# Reading a nanobody interface on an aminotransferase

The nanobody covers a patch made of two helical stretches and the neighbouring loops, where exposed backbone lies among nonpolar and charged side chains. The target is an aminotransferase class I/II-fold pyridoxal phosphate-dependent enzyme from Enterobacteriaceae, possibly a single domain of it.

Target sequence: MQQCPLVSAQRDMMSAQLTALGFRVAPSCANFLFFDCGQPAAELAQRLLCDGVIIKPWREKGYEHWIRVSVGNEQDNQQFIRSLKRILAEDAA

Starting nanobody: QVQLVETGGGLVQPGGSLRLSCTASGFKFSKAQMTWYRQAPGKQRELVAVIFPYGGSTNYTDSVRGRFTISRDNTKNMVYLQMNSLKPEDTAVYYCNVPYSDSWGQGTQVTVSS

Computed backbone of the complex, before any changes:
Amino acid sequence: MQQCPLVSAQRDMMSAQLTALGFRVAPSCANFLFFDCGQPAAELAQRLLCDGVIIKPWREKGYEHWIRVSVGNEQDNQQFIRSLKRILAEDAA
Amino acid sequence: QVQLVETGGGLVQPGGSLRLSCTASGFKFSKAQMTWYRQAPGKQRELVAVIFPYGGSTNYTDSVRGRFTISRDNTKNMVYLQMNSLKPEDTAVYYCNVPYSDSWGQGTQVTVSS
Repeated sequence: MQQCPLVSAQRDMMSAQLTALGFRVAPSCANFLFFDCGQPAAELAQRLLCDGVIIKPWREKGYEHWIRVSVGNEQDNQQFIRSLKRILAEDAA
Repeated sequence: QVQLVETGGGLVQPGGSLRLSCTASGFKFSKAQMTWYRQAPGKQRELVAVIFPYGGSTNYTDSVRGRFTISRDNTKNMVYLQMNSLKPEDTAVYYCNVPYSDSWGQGTQVTVSS
């Protein structure tokens, strides 16, 4: 990954939004982001799926809180962020 | 209604330590991600540290990593920030909150000056 900064505006925006929520986001030059969501990823993935948002929970030991999310168009990316925020708020309500 | 009360701030010399406390109510504390923010004069409020509800995993902004420790006590609905090796750059009003709430406490002032 020579000169592969975050060239996608959508990837950069999603990374910033996840960071603002406090998540640890791994550096990425790809069309996906990998982040620590701070809770069991498989369970969060199921709840996101109920909103029609598909992500890949990581199941390897030490990474059970990690999620891979594809960077799509603006509408899909914002739906992911909205659904994630809603789920977190509902848990605290 | 979400209510946050921050305490423990004060004036301290560089290299000193302080422990901030946050009492929270009006939501399911044990299910919530809790965050400390700070705001220096003339700057935007910034995230300092976060503690997640499951397993107690934490994350920190780079400038405080290794010096600050966030912790929580779910039985008392309290969040703490242990601040060691304080620097003048840490001077700010410190707030705790849930990232998805618009309700803020008054904050607690931390001043690091020689």

All structures and changes in binding described here come from computation, not experiment. Numbering runs sequentially along each chain rather than by an antibody scheme, and residues belong to the nanobody unless marked as the target's.

At the start, Lys28 and Gln33 in CDR1 hydrogen-bond to the backbone of target Ala92 and Leu21, respectively. CDR2 covers the target's loops with Val50, Phe52, Tyr54 and Asn59, while Tyr100 in CDR3 rests on a helix. This design is the first running best.

## Thr58Trp

Thr58 in CDR2 only grazes target Arg24. What happens with a much larger tryptophan?

The variant is predicted to bind worse and is dropped. Trp58 lies against target Arg24, and Tyr60 gains a hydrogen bond to the backbone of target Gly22 while Asn59 loses its own. The rearrangement may cost more than the added contact returns.

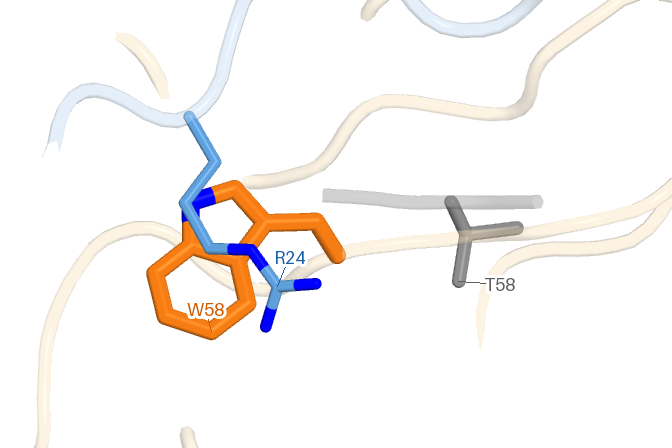
Thr58Trp beside target Arg24, with the old side chain gray, the new one orange and the target blue. Dashes in these pictures mark polar contacts in a single prediction; a bond that most other predictions lack is treated as absent in the text.

## Ser57Arg/Tyr100Leu

Ser57 in CDR2 brushes target Gly38 and His65, and Tyr100 rests on target Leu88 and Ala89. How do arginine and leucine compare?

Predicted affinity is higher, making this the running best. Arg57 forms a salt bridge with target Asp36 and lies along target Gly38 and His65, while Leu100 meets target Leu21 and Lys85. Arginine's longer reach plausibly helps, but the two contributions cannot be separated.

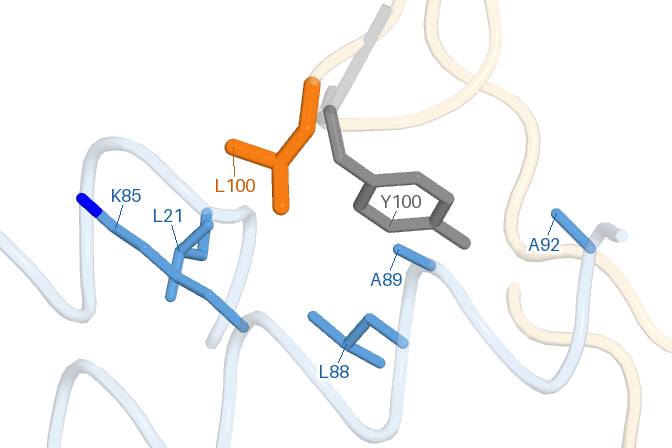
Tyr100Leu among target Leu21, Lys85, Leu88 and Ala89.

## Lys31Arg/Gln33Met

In CDR1, Lys31 just reaches target Asp91, and Gln33 bonds to the backbone of target Leu21. What do arginine and methionine do here?

Predicted binding is about the same, so the running best stays. Arg31 forms a salt bridge with target Asp91 but approaches the positive target Arg47. Met33 trades the hydrogen bond for contact with target Phe23 and Leu88, and Lys28 loses its backbone bond to target Ala92. Gains and losses may cancel.

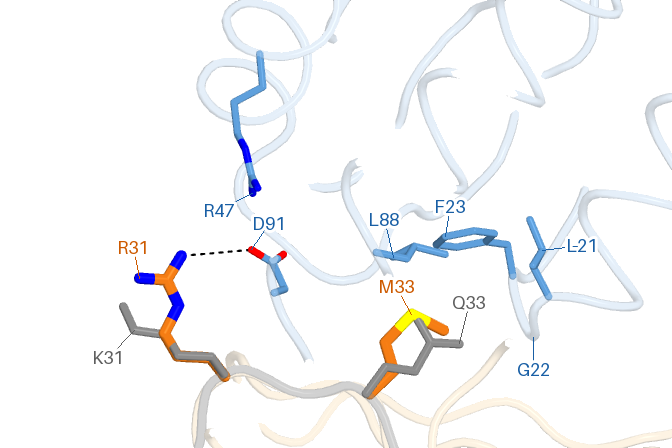
Lys31Arg/Gln33Met with target Leu21, Phe23, Arg47, Leu88 and Asp91.

## Phe52Trp

Phe52 sits against target Phe23, Cys37 and Gly38. How does a larger aromatic ring fare?

It ranks far lower and is discarded. No reliable binding arrangement emerges, possibly because the indole is too bulky for a site so close to the target's backbone.

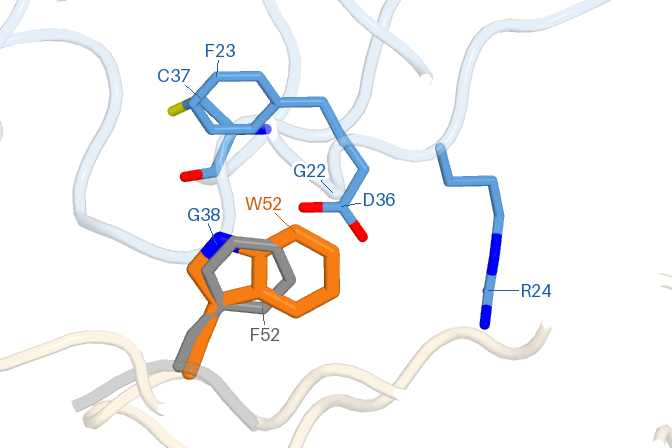
Phe52Trp near target Phe23, Cys37 and Gly38.

## Val50Ile/Arg57Tyr

Val50 touches target Gly22, while Arg57 pairs with target Asp36 and lies along target Gly38 and His65. What follows from isoleucine and tyrosine?

The predicted effect is strongly negative, and the running best stands. The complex cannot be modelled with confidence. Crowding at position 50 or a poorly fitting rigid ring at 57 could be responsible.

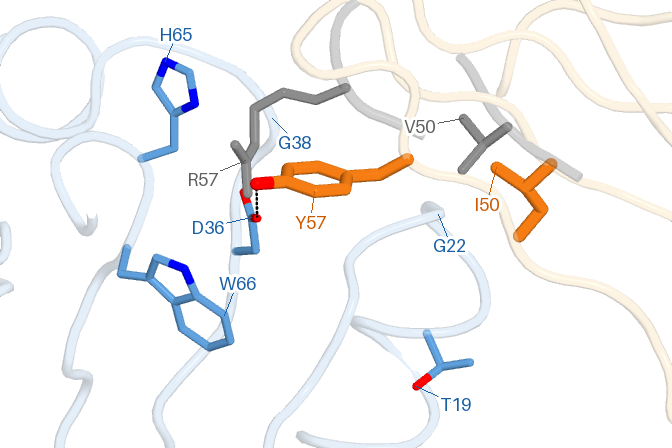
Val50Ile/Arg57Tyr with target Gly22, Asp36, Gly38 and His65.

## Phe27Ser/Leu100Tyr

Phe27 in CDR1 skims target Ala92, and Leu100 contacts target Leu21 and Lys85. What if serine takes position 27 and tyrosine returns to 100?

The pair is predicted to weaken binding and is not kept. Tyr100 retains leucine's partners, but Lys28 exchanges its bond to target Ala92 for one to the backbone of target Glu90, and Arg57 nears the like-charged target Arg24. Either mutation might have shifted how the nanobody sits.

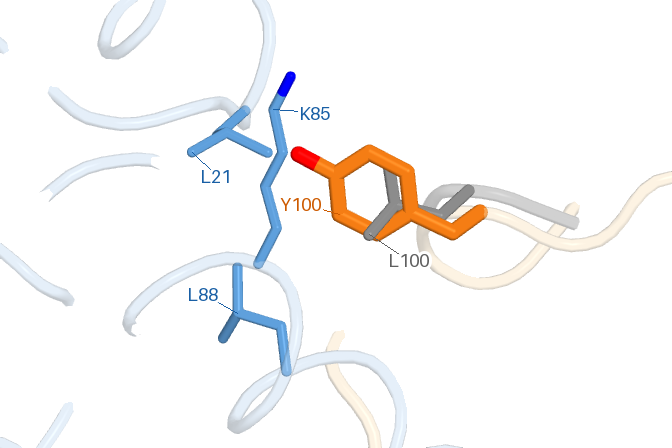
Leu100Tyr beside target Leu21, Lys85 and Leu88.

## Arg57Asn/Leu100Asp

Arg57 holds the salt bridge to target Asp36, and Leu100 leans on target Leu21 and Lys85. How do the small, polar asparagine and aspartate perform?

Predicted affinity is far lower, with no dependable placement, so neither is retained. Asparagine gives up reach and charge, and aspartate puts a charge where leucine met nonpolar atoms; both could hurt.

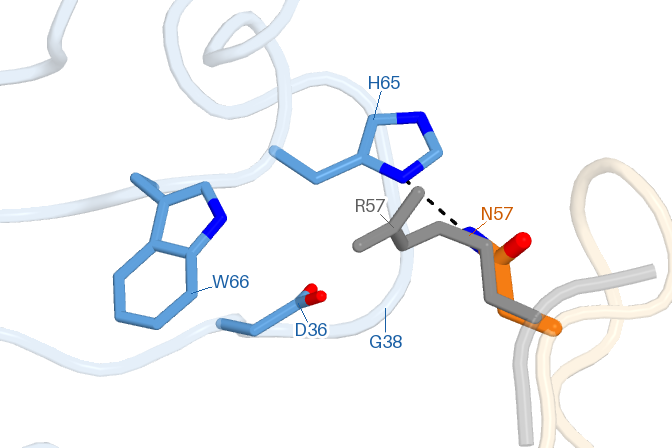
Arg57Asn near target Asp36, Gly38, His65 and Trp66.

## Lys31Arg/Pro53Ala

Lys31 lightly touches target Asp91, while Pro53 in CDR2 has no consistent partner. What comes of arginine and alanine?

This variant is predicted to bind better and becomes the running best. Neither position gains a contact. Elsewhere, Lys28 and Tyr37 gain hydrogen bonds to the backbone of target Ala93 and Ala20, respectively, Gln33 meets target Leu88, and Leu100 leaves target Lys85. Removing proline may let CDR2 settle differently, though that mutation is never tested alone.

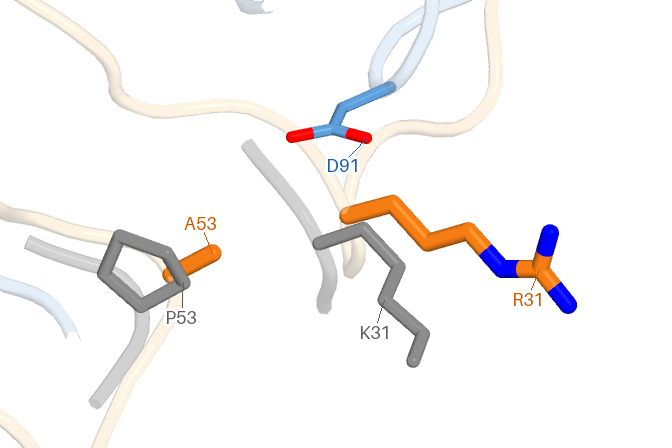
Lys31Arg/Pro53Ala shown with target Asp91.

## Tyr54Arg/Leu100Phe

Tyr54 lies over target Gln39 and Pro40, and Leu100 now touches target Ala92. What is the effect of arginine and phenylalanine?

The predicted effect is negative, and both are set aside. Arg54 keeps target Pro40 and forms a salt bridge with target Glu43, while Phe100 covers target Leu88, Ala89 and Ala92. However, Asn59 loses its bond to target Gly22, and Ala32 and Gln33 lose packing, which may outweigh the additions.

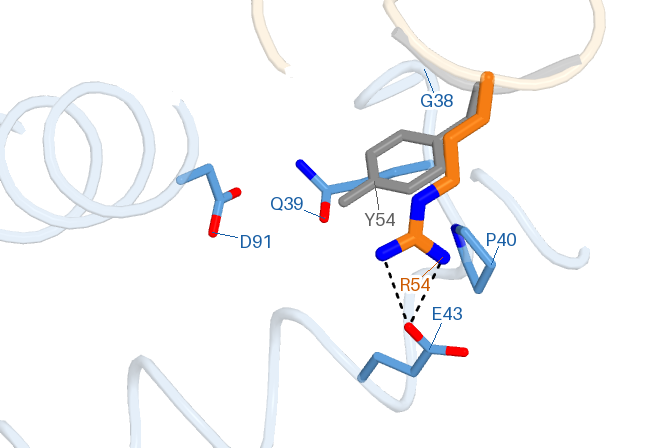
Tyr54Arg with target Gln39, Pro40 and Glu43.

## Arg31Ser/Asn59Ser

Arg31 grazes target Asp91, while Asn59 hydrogen-bonds to target Arg24 and the backbone of target Gly22. What if both become serine?

The variant ranks far lower, lacks a trustworthy bound structure and is dropped. Serine may be too short to make asparagine's bonds, although the lost charge at 31 could also matter.

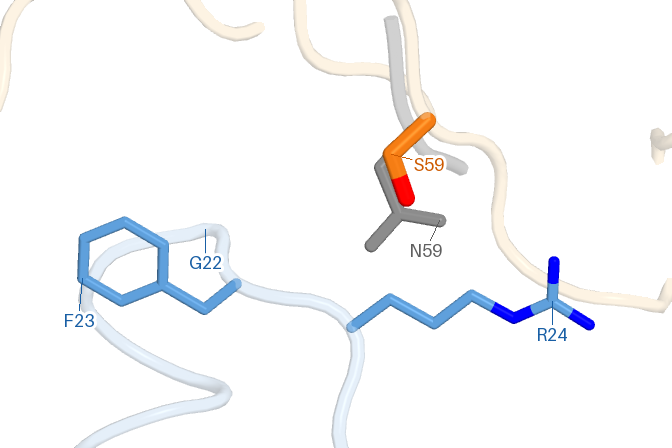
Asn59Ser beside target Gly22, Phe23 and Arg24.

## Phe27Leu/Arg31Ile

Phe27 now rests on target Ala92, with Arg31 at the edge of target Asp91. How do the aliphatic leucine and isoleucine compare?

They are predicted to weaken binding greatly, leaving the running best unchanged. The nanobody's position is too uncertain for contacts to explain why; an altered CDR1 shape is one possibility.

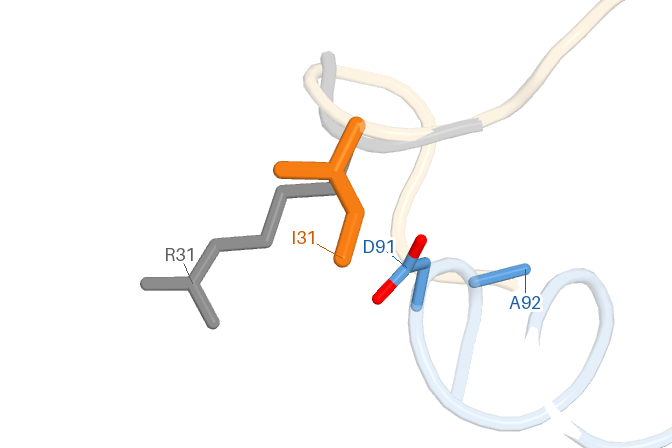
Arg31Ile near target Asp91 and Ala92, with the variant laid onto the earlier design's pose.

## Arg57Gly

Arg57 pairs with target Asp36 and touches target His65. What does removing its side chain do?

Predicted affinity is lower, so arginine stays. Gly57 makes no lasting contact, Tyr37 loses its bond to target Ala20, and Tyr54 leaves target Gln39. Lost contact and a more flexible loop are both plausible causes.

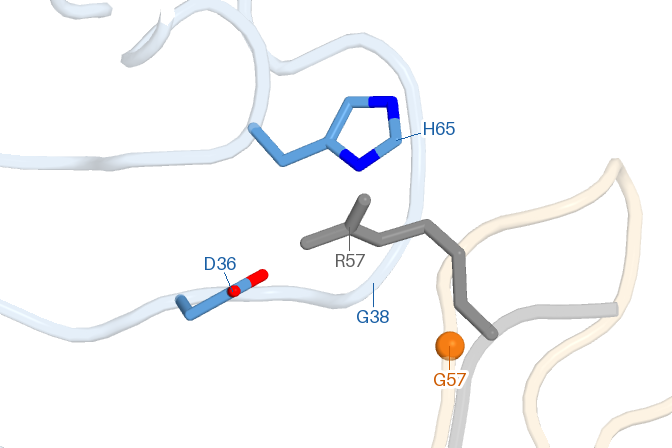
Arg57Gly with target Asp36, Gly38 and His65.

## Phe52Val/Val98Leu

Phe52 presses on target Phe23 and Gly38, while Val98 in CDR3 hardly reaches target Ala92. What happens when the first shrinks to valine and the second grows to leucine?

The variant is predicted to bind far worse and is rejected, with no convincing docked arrangement. Valine probably leaves the ring's space unfilled, but Leu98 may share the blame.

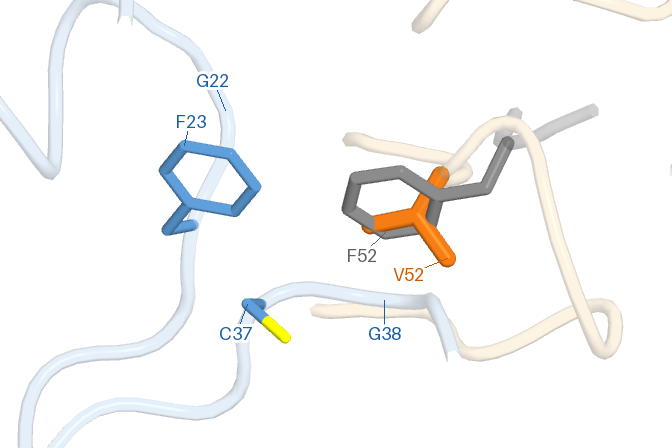
Phe52Val near target Gly22, Phe23, Cys37 and Gly38.

## Tyr54Phe/Val98Thr

Tyr54 covers target Gln39 and Pro40, and Val98 skims target Ala92. What follows from removing a hydroxyl at 54 and introducing one at 98?

The pair ranks lower and is not carried forward. Phe54 contacts target Pro40 and His65, and Thr98 remains peripheral. Gln33 and Pro99 leave target Leu88, and Tyr37 loses its bond to target Ala20, though Leu100 regains target Lys85. These shifts do not reveal which mutation is at fault.

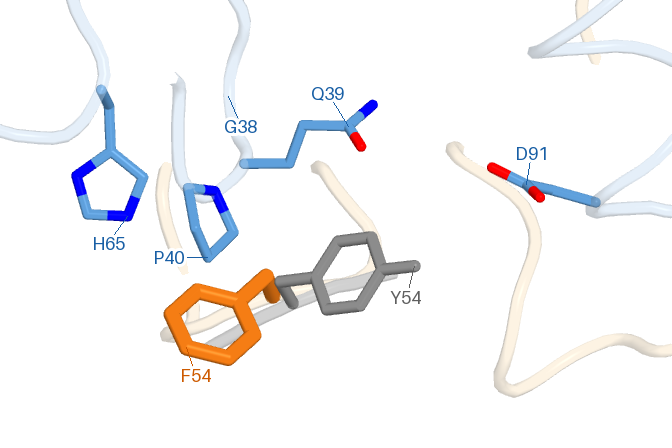
Tyr54Phe beside target Gln39, Pro40 and His65.

## Phe27Glu/Arg31Leu

Phe27 lies against target Ala92, and Arg31 brushes target Asp91. How do glutamate and leucine fare?

Predicted affinity is much lower, and the running best holds. No bound structure can be trusted, but making CDR1 more negative near target Asp91 may be unfavorable, as may losing a ring that could support the loop.

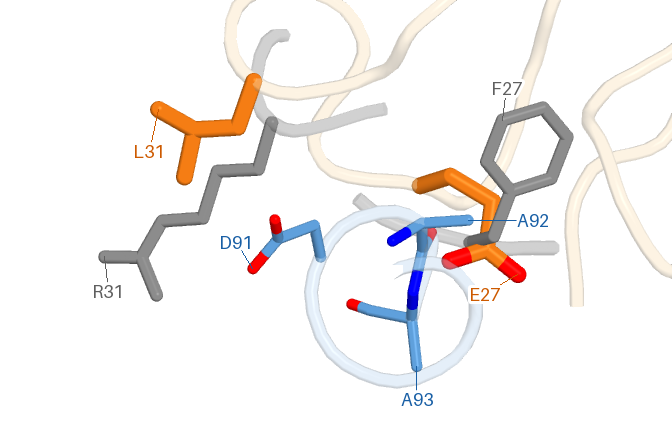
Phe27Glu/Arg31Leu with target Asp91, Ala92 and Ala93.

## Pro99Val

Pro99 in CDR3 sits on target Leu88. What does valine change?

The predicted effect is positive, and this becomes the running best. Val99 contacts target Leu21, and Leu100 returns to target Leu21 and Lys85, although Gln33 leaves target Leu88 and Tyr37 loses its bond to target Ala20. Releasing proline's backbone constraint may let both nonpolar side chains gather around target Leu21.

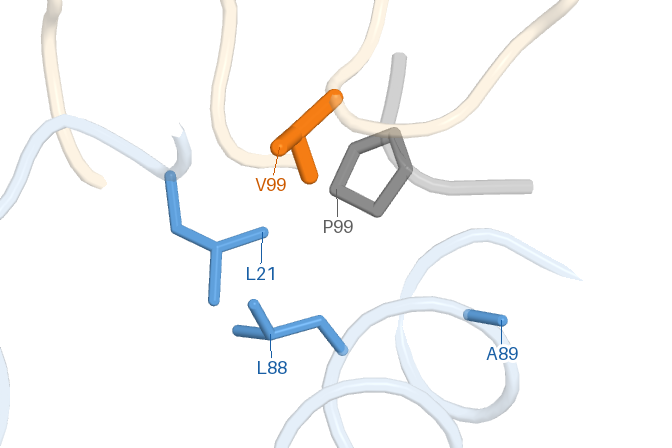
Pro99Val among target Leu21, Leu88 and Ala89.

## Phe27Met

Phe27 again makes only glancing contact with target Ala92. How does a flexible methionine compare?

Predicted affinity is essentially unchanged, and phenylalanine stays. Met27 makes the same light contact, while Lys28 loses its bond to target Ala93. A sizeable nonpolar side chain appears sufficient here, even without a ring.

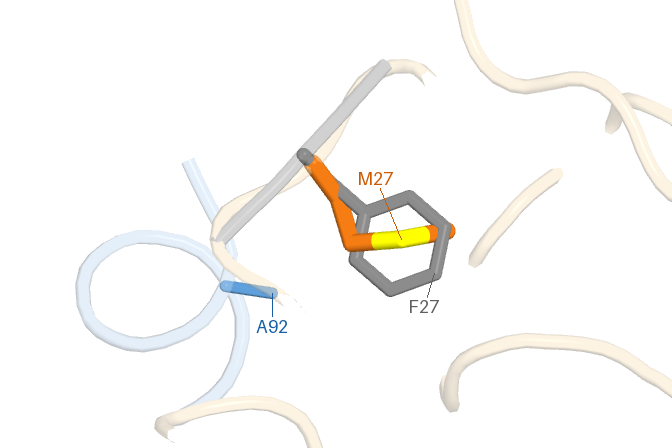
Phe27Met beside target Ala92.

## Arg57Leu

Arg57 forms its salt bridge with target Asp36 and runs along target Gly38 and His65. What happens with an uncharged leucine?

The variant ranks about level, so the running best remains. Leu57 keeps the contacts with target Gly38 and His65 without the salt bridge. Set beside the glycine result, this suggests that well-fitted packing matters here and that charge is dispensable.

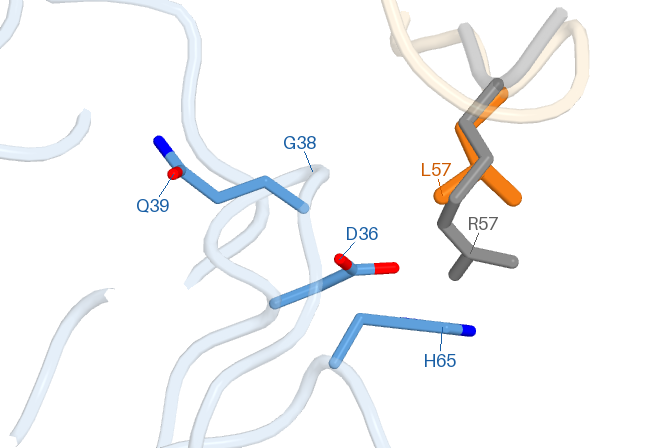
Arg57Leu with target Asp36, Gly38 and His65.

## Arg31Tyr/Phe52Tyr

Arg31 grazes target Asp91 and Ala92, and Phe52 contacts target Phe23 and Gly38. What does tyrosine do at both positions?

The pair is predicted to weaken binding sharply and is dropped. Tyr52 keeps both partners and adds a hydrogen bond to the backbone of target Gly22, Tyr31 just touches target Asp91, and Arg57 leaves target Gly38. These contacts do not explain so large a fall; burying a hydroxyl or losing the charge at 31 might contribute.

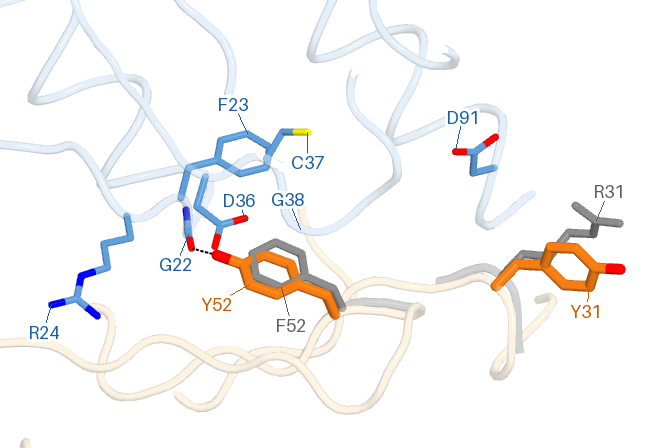
Arg31Tyr/Phe52Tyr with target Gly22, Phe23, Gly38 and Asp91.

## Lys31Arg/Pro53Ala/Ser57Arg/Pro99Val/Tyr100Leu

The overall best design carries these five mutations. It ranks far higher than the start, and its interface is predicted with moderate confidence.

Final nanobody: QVQLVETGGGLVQPGGSLRLSCTASGFKFSRAQMTWYRQAPGKQRELVAVIFAYGGRTNYTDSVRGRFTISRDNTKNMVYLQMNSLKPEDTAVYYCNVVLSDSWGQGTQVTVSS

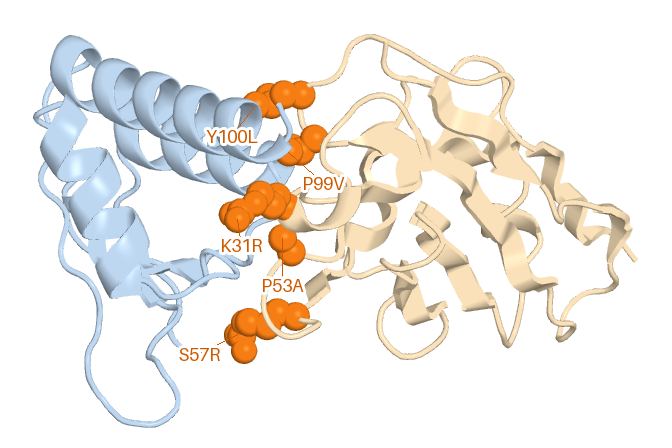
The final complex, with the target pale blue, the nanobody pale orange and side chains that differ from the start as orange spheres.

## What this target wants from a binder

Over the target's loops, the predictions favor phenylalanine at 52, against target Phe23 and Gly38, and arginine or leucine at 57, along target Gly38 and His65. They also favor keeping Val50, Tyr54 and the backbone-bonding Asn59, though these are only ever changed alongside other positions.

Toward the helices, the predictions favor aliphatic residues at 99 and 100 around target Leu21, with Lys28 and Gln33 bonding to target backbone. Position 27 accepts phenylalanine or methionine. A positive residue at 31 seems worth keeping despite its slight contact: every variant without one ranks far lower, although each carries a second mutation.

The predictions argue directly against tryptophan at 52 or 58 and glycine at 57. Less directly, they discourage valine or tyrosine at 52, tyrosine or asparagine at 57, and aromatic or acidic residues at 100. Overall they favor a close fit that preserves the existing interface, and an extra salt bridge or hydrogen bond does not by itself ensure higher predicted affinity.